The target is an MBL fold metallo-hydrolase from unclassified Spirochaetota, possibly a single domain of it.

Target sequence: MTVRAGGVTNSYLLPCTGGYLLIDTGYDKDYDAFILESGTKGVGIADIRFLLLTHHHDDHSGFAARLLRESGATLIVHEKAFPFLSEGKPEMRMKPLNRCTLAAFTVFAALFKNDKTHGFPPVEANTRMRIIRGDDAEFLKGIGVEGMILSTPGHTDDSISVLLANGNAFVGDLAMDMLGICGCAHRPIYANDYGQVYQGWKRLSGRGAKKIFPSHGDPFDAASLLETMKEKPLDSEAPGGF

Starting minibinder sequence: LLFDDDDDDEEDEVIIEVAKELIRPYVDELSDDDDDVDYDVDDEVVDGSIIIIFKVNRKGKEKIYIFDFFPHLQ

The two are predicted to dock like this:
């Protein structure tokens, strides 16, 4: 079940023991729209038992603090996300995929973002947490979700993905379905390390991923990731992070 | 038949198009319900730079955005 809350980020609601597992939030300003839209789908705030953040960025964690406080959910996050979530500030070392994605984000940030630091409300210190340090094959099964959590760095160092036994993969920003006109071909528009992104794609495919549920754009067949790696092999590193 | 991400001539036109496509929904947000909004978007390629000038006037107040992409030695 997908919730966009009128924004650019997909949140996913998965049934679990006692309610729902929510994968990602949105921008802080999107909270009220999220509550409204999830309510129209029959999901109240108290039904959200777990929140998994695929990574710490402001468009995924923006209303995490409010949601955790109001739902009482347990937070599932990679250990490397904790410093950023505790301060409410993102890591600022990503590289654009190409000149087109740089331009697109520059315009988007100027017009639609009102915080140049990309800040968000910090997650509170007393939050109940499940800390992920690598791959975790057991936790999701323990809460009634037939799947596993994979450590999939590349977009950020703290990136994790959920791979269900049925082949559905919720990958955060490890892959995107946006800016196809820029030639992205499902690569994230910014990433710390595109080599690691490709490694994550290979791991997902090798573990049986069939359908990719990105945080931006619509779901697509996992075979497209293999096609992209074949047609757009990684070049030598470009000067200046291009 | 494959699209080449590094083709400079096509890339410049794509970049201009993408920037203009992001401006449209922003203007739509400003124009919602009885707001008077006038806007203009110009583009120019000068010495390898792509310059986009977006002027928007809402209720008699003008705001100007200047996007200078890819100045030499980024």
């Amino acid at each position: 079940m997908t919730v966009r809350a009128g924004g650019v980020t997909n949140s996913y609601l998965l049934p679990c023991t006692g309610g729902y597992l929510l994968i990602d939030t949105g921008y802080d300003k999107d909270y009220d729209a999220f509550i409204l839209e999830s309510g129209t789908k029959g999901v109240g705030i108290a039904d959200i038992r777990f929140l998994l953040l695929t990574h710490h960025h402001d468009d995924h964690s923006g209303f995490a603090a409010r949601l955790l406080r109001e739902s009482g959910a347990t937070l599932i996050v990679h250990e490397k996300a904790f410093p950023f979530l505790s301060e409410g500030k993102p890591e600022m070392r990503m590289k654009p995929l190409n000149r087109c994605t740089l331009a697109a984000f520059t315009v988007f940030a100027a017009l639609f973002k009102n915080d140049k630091t990309h800040g968000f409300p910090p997650v509170e210190a007393n939050t109940r947490m499940r800390i992920i340090r690598g791959d975790d094959a057991e936790f999701l099964k323990g809460i009634g979700v037939e799947g596993m959590i994979l450590s999939t760095p590349g977009h950020t160092d703290d990136s994790i993905s959920v791979l269900l036994a049925n082949g559905n993969a919720f990958v955060g920003d490890l892959a995107m379905d946006m800016l196809g006109i820029c030639g992205c071909a499902h690569r994230p528009i910014y990433a710390n390390d595109y080599g690691q992104v490709y490694q994550g794609w290979k791991r997902l495919s090798g573990r049986g991923a069939k359908k990719i549920f990105p945080s931006h754009g619509d779901p697509f067949d996992a075979a497209s990731l293999l096609e992209t790696m074949k047609e757009k092999p990684l070049d030598s590193e470009a000067p200046g992070g291009f | 038949l494959l699209f080449d991400d590094d083709d400079d001539d096509e890339e410049d036109e794509v970049i201009i198009e993408v920037a203009k496509e992001l401006i449209r929904p922003y203007v739509d947000e400003l124009s919602d319900d009885d707001d008077d909004v006038d806007y203009d978007v110009d583009d120019e390629v000068v010495d390898g730079s792509i310059i986009i000038i977006f002027k928007v006037n809402r209720k008699g107040k003008e705001k100007i955005y200047i996007f200078d992409f890819f100045p030499h030695l980024q």

Every structure here is a computed model, and every binding outcome is a prediction rather than a measurement.

## Mutant 1

Q: E17, in the binder's first helix, only grazes target I181. What does E17->R do?

A: It is predicted to strengthen binding and is carried forward. R17 rests against I181, probably because arginine's longer hydrocarbon stem can cover more of that nonpolar side chain.

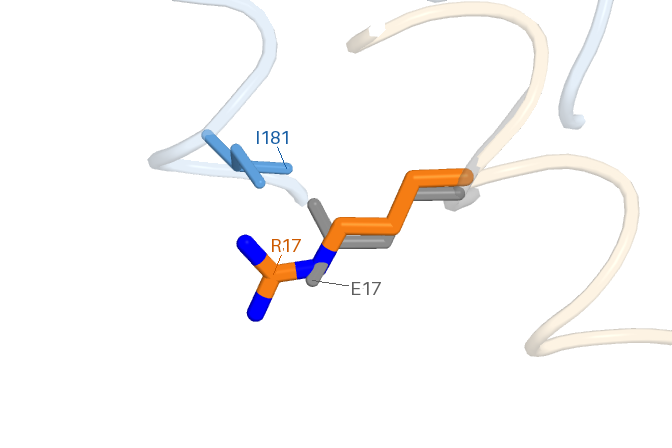
E17->R beside target I181, with the old side chain gray, the new one orange and the target blue. Here and below, any dashes link polar atoms that lie close in one sampled model; the description keeps to bonds found in a majority of the models.

## Mutant 2

Q: The backbone of binder loop residue P71 hydrogen-bonds to target R99. How does P71->Y fare?

A: It is expected to reduce affinity and is dropped. Y71 lies against R99, but the hydrogen bond is gone. Proline's rigid ring may hold the backbone in place for that bond.

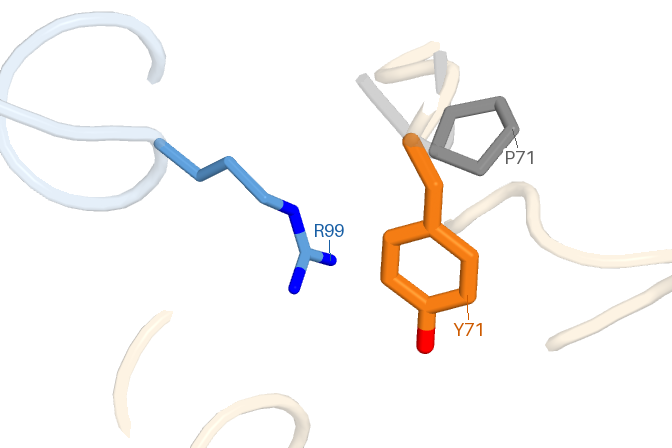
P71->Y near target R99.

## Mutant 3

Q: Binder E11 forms a salt bridge with target R99, and the backbone of loop residue F70 hydrogen-bonds to it. What follows from E11->D/F70->N?

A: By the model, this mutant is far less likely to bind, and it is discarded. No reliable complex emerges. Aspartate has less reach and asparagine gives up a large nonpolar group, but their effects cannot be separated here.

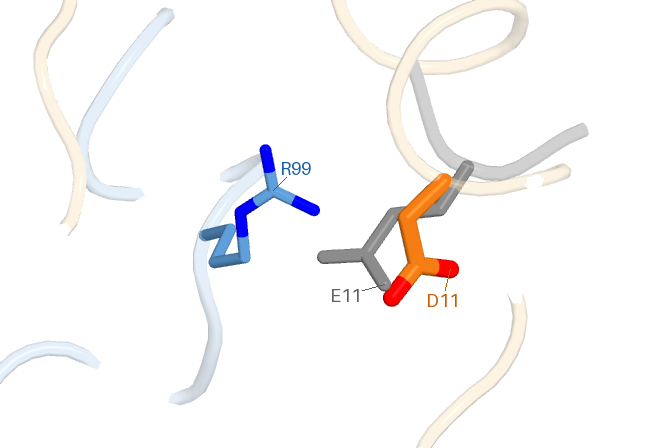
E11->D near target R99.

## Mutant 4

Q: I23, in the binder's first helix, just brushes target V107 and L111. What happens with I23->Y?

A: Predicted binding weakens sharply, so I23 stays. The mutant cannot be placed with confidence. Such light contacts hardly explain the loss; isoleucine's shape may matter to the binder's own packing.

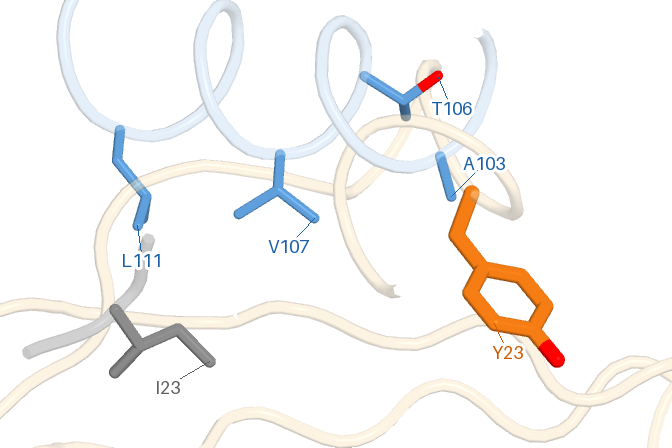
I23->Y laid onto the earlier pose, with target A103, T106, V107 and L111.

## Mutant 5

Q: In the binder's helix, L22 sits against target A104 and V107, and Y26 against L111 and F112; binder loop residue G48 skims target R99. How does L22->G/Y26->L/G48->N compare with the best design so far?

A: It is far inferior by the score and is set aside. Its pose is uncertain. Glycine removes a nonpolar side chain and tends to destabilize helices, though the other edits may share the blame.

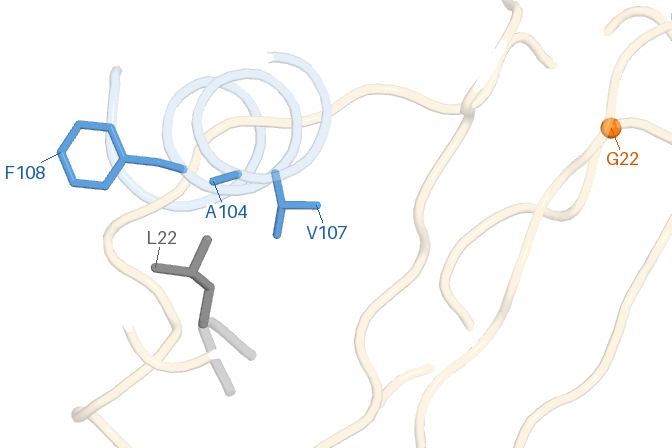
L22->G laid onto the earlier pose, with target A104, V107 and F108.

## Mutant 6

Q: Binder F3 has no lasting target contact, Y26 covers target L111 and F112, and binder L73 leans on target N98 and R99. What comes of F3->Q/Y26->S/L73->T?

A: A large drop in affinity is expected, and the edits are left behind. The model finds no convincing arrangement. Serine is probably too small and polar to replace Y26's ring, but that edit is not isolated.

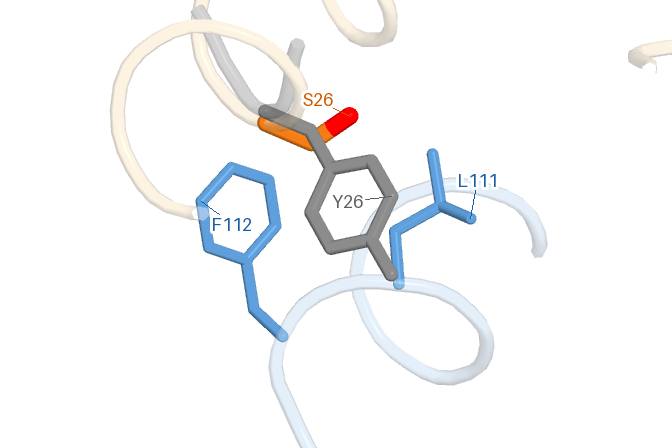
Y26->S near target L111 and F112.

## Mutant 7

Q: Binder L2 stays clear of the target, while L73 touches target N98 and R99. What does L2->P/L73->P change?

A: Predicted binding is about the same, and the best design so far stands. Neither proline holds a target contact, but binder H72 now meets R99, perhaps making up for L73.

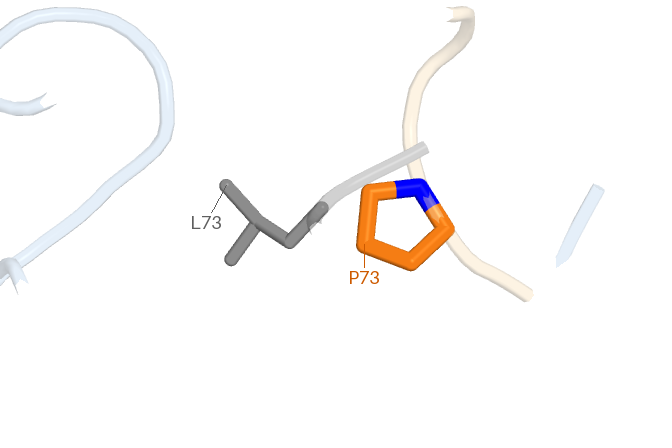
L73->P, with the old binder laid onto the new pose and no target residue close enough to draw.

## Mutant 8

Q: Binder L22 contacts target A104 and V107, and F54, on the binder's second strand, contacts target L111. How does L22->Q/F54->V do?

A: The model makes it much less likely to bind, so it is not kept. No dependable pose results. A polar amide at 22 and a smaller side chain at 54 could each spoil the fit to this greasy surface.

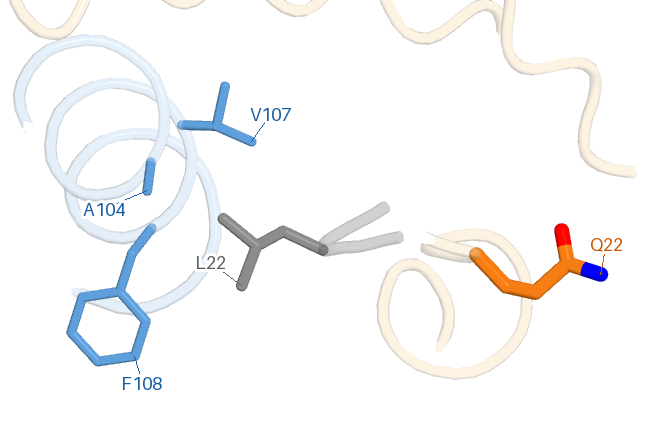
L22->Q laid onto the earlier pose, with target A104, V107 and F108.

## Mutant 9

Q: Binder R17 rests on target I181, I23 grazes target V107 and L111, and P71's backbone bonds to target R99. What is the effect of R17->M/I23->A/P71->R?

A: It is predicted to weaken binding greatly and is dropped. The complex is too uncertain to read. Positions 23 and 71 are plausible causes, since each has proved sensitive when edited alone.

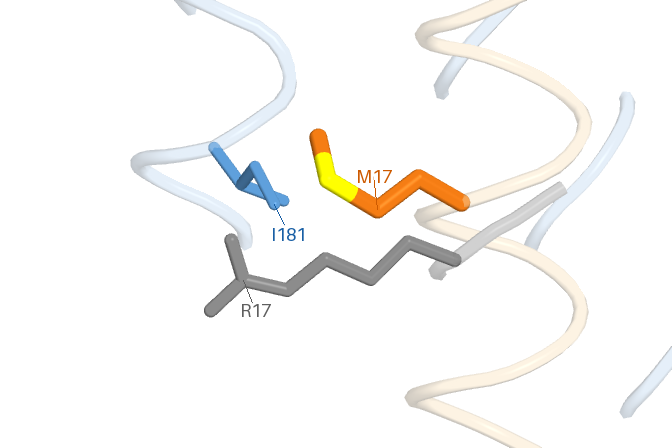
R17->M near target I181.

## Mutant 10

Q: F69, on the binder's third strand, lies against target A103 and T106, and its backbone hydrogen-bonds to target R99. What does F69->Y bring?

A: By the score it is far inferior, and F69 remains. No trustworthy pose is found. Tyrosine adds only a hydroxyl, which suggests that this spot lacks the room or a partner for a polar tip.

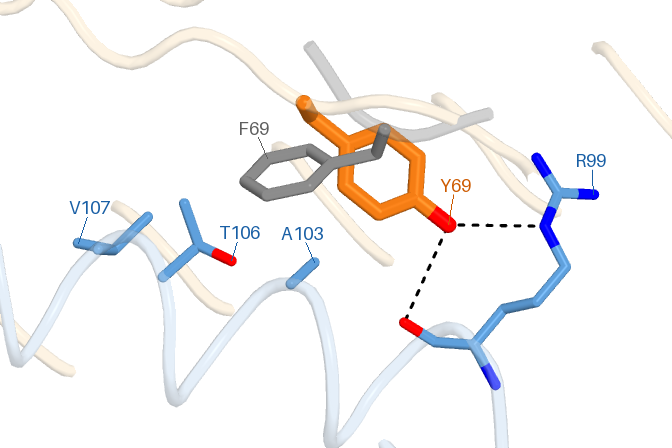
F69->Y with target R99, A103, T106 and V107.

## Mutant 11

Q: Binder I23 lightly touches target V107 and L111, and F70's backbone bonds to target R99. How does I23->V/F70->Y turn out?

A: Expected affinity falls steeply, and neither edit is kept. The binder has no well-defined placement. The old contacts do not explain why such modest edits cost so much, or which is responsible.

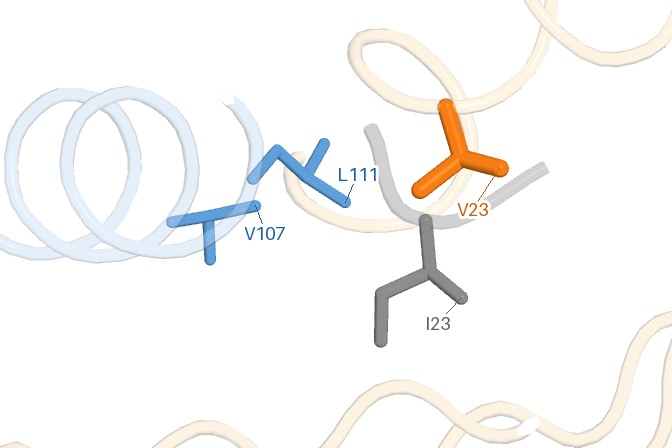
I23->V near target V107 and L111.

## Mutant 12

Q: Binder F69 meets target A103 and T106 and bonds through its backbone to R99. What about F69->L?

A: The score is essentially level with the best design so far, which is retained. L69 keeps A103 but loses T106 and the hydrogen bond, while binder F67 gains contact with target L111. Set beside tyrosine, this suggests that staying nonpolar and no larger matters more than having a ring.

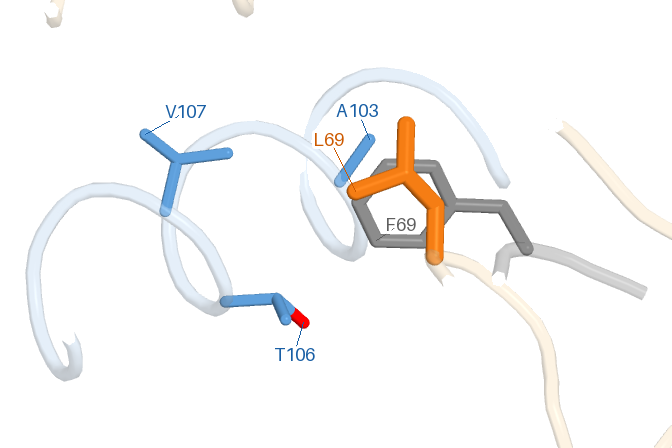
F69->L with target A103, T106 and V107.

## Mutant 13

Q: Binder E21 makes no steady target contact, L22 sits on target A104 and V107, and F70's backbone bonds to target R99. What does E21->L/L22->I/F70->L do?

A: It is predicted to strengthen binding greatly, and all three edits are carried forward. I22 keeps A104 and V107 and also reaches target F108. L21 brushes target I181, binder V18 now presses on it, and L70 preserves the backbone bond. Broader nonpolar contact along the helix is a likely reason, though no single edit can be credited.

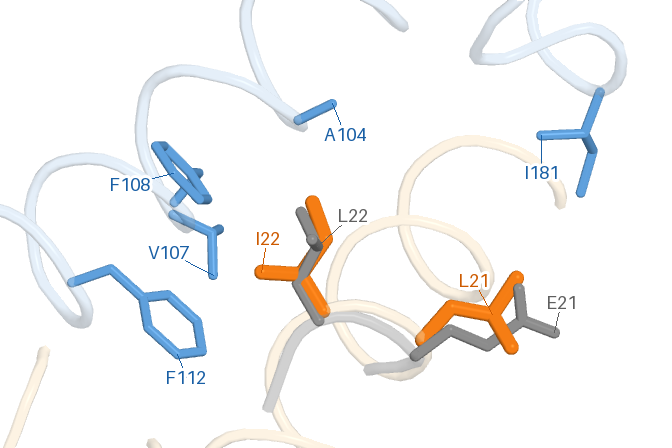
L22->I and E21->L with target A104, V107, F108, F112 and I181.

## Mutant 14

Q: Binder E11 lies against target R99 and forms a salt bridge with it. What happens with E11->R?

A: Predicted affinity hardly moves, and E11 stays. R11 has no persistent target contact, so the salt bridge appears dispensable in this design. That hints that mutant 3 suffered from more than a disturbed charge pair.

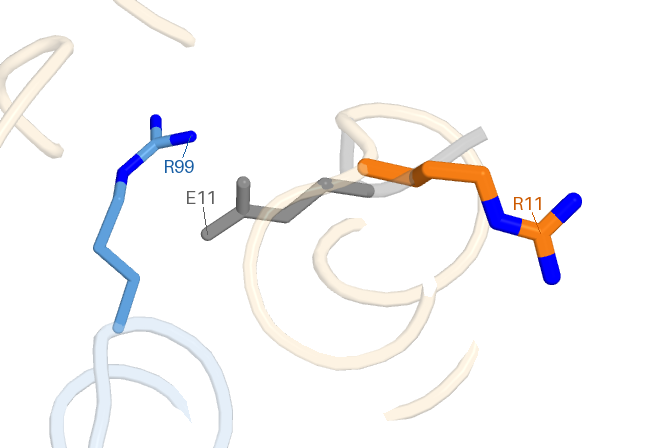
E11->R near target R99.

## Mutant 15

Q: In the binder's helix, D12 forms a salt bridge with target R99, and P25 barely reaches target F112. How does D12->N/P25->A fare?

A: It is expected to enhance affinity, and both edits are kept. N12 hydrogen-bonds to R99, A25 still only skims F112, and binder V18 loses contact with target C182. These contacts do not explain the gain. Alanine may steady the helix better than proline, but it is not tried alone.

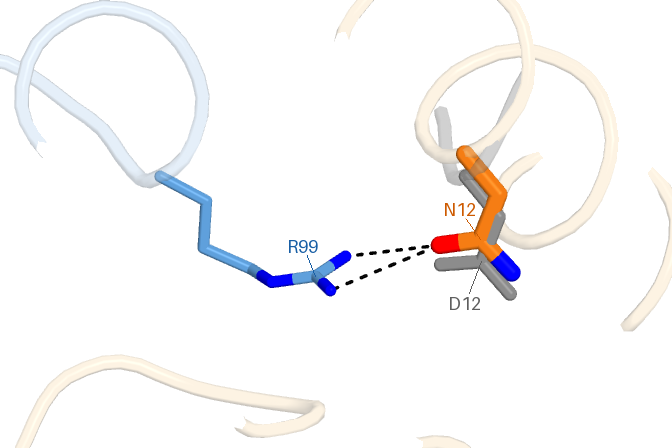
D12->N near target R99.

## The resulting design

The best design overall is mutant 15, carrying D12->N/E17->R/E21->L/L22->I/P25->A/F70->L. By the model it is far more likely to bind than the start, and its interface is confidently predicted.

Final sequence: LLFDDDDDDEENEVIIRVAKLIIRAYVDELSDDDDDVDYDVDDEVVDGSIIIIFKVNRKGKEKIYIFDFLPHLQ

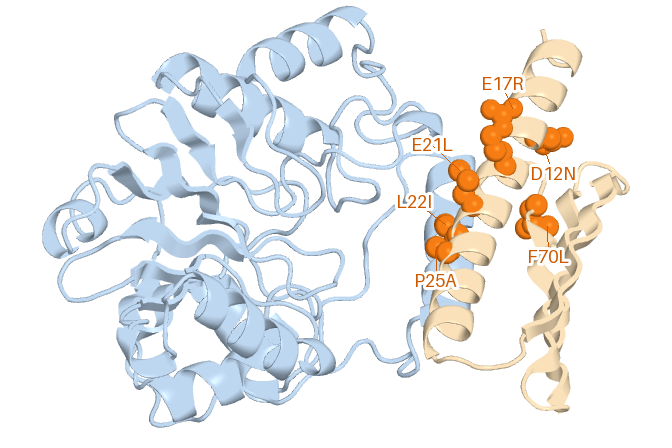
The final complex, with the target pale blue, the binder pale orange and the side chains that differ from the start as orange spheres.

## What this target wants

The predictions favor broad nonpolar coverage of the target's helical surface from C100 to F112, together with I181. On the binder's helix, V14, V18 and the stem of R17 cover I181, while I15 and V18 meet C100. Isoleucine at 22 spans A104, V107 and F108, and the ring of Y26 covers L111 and F112. From the strands, F54 and Y65 meet L111, and F67 meets V107 and A110. Position 69, over A103, suits phenylalanine or leucine.

Target R99 is the polar anchor. It hydrogen-bonds to N12 and to the backbones of L70 and P71, where proline is favored over tyrosine. The E11 salt bridge and the L73 contacts seem optional.

The predictions argue against tyrosine at 23, 69 or 71. They also caution against shrinking 23, 26 or 54, putting glycine or glutamine at 22, and adding polar groups at 70, although those warnings come only from combined edits.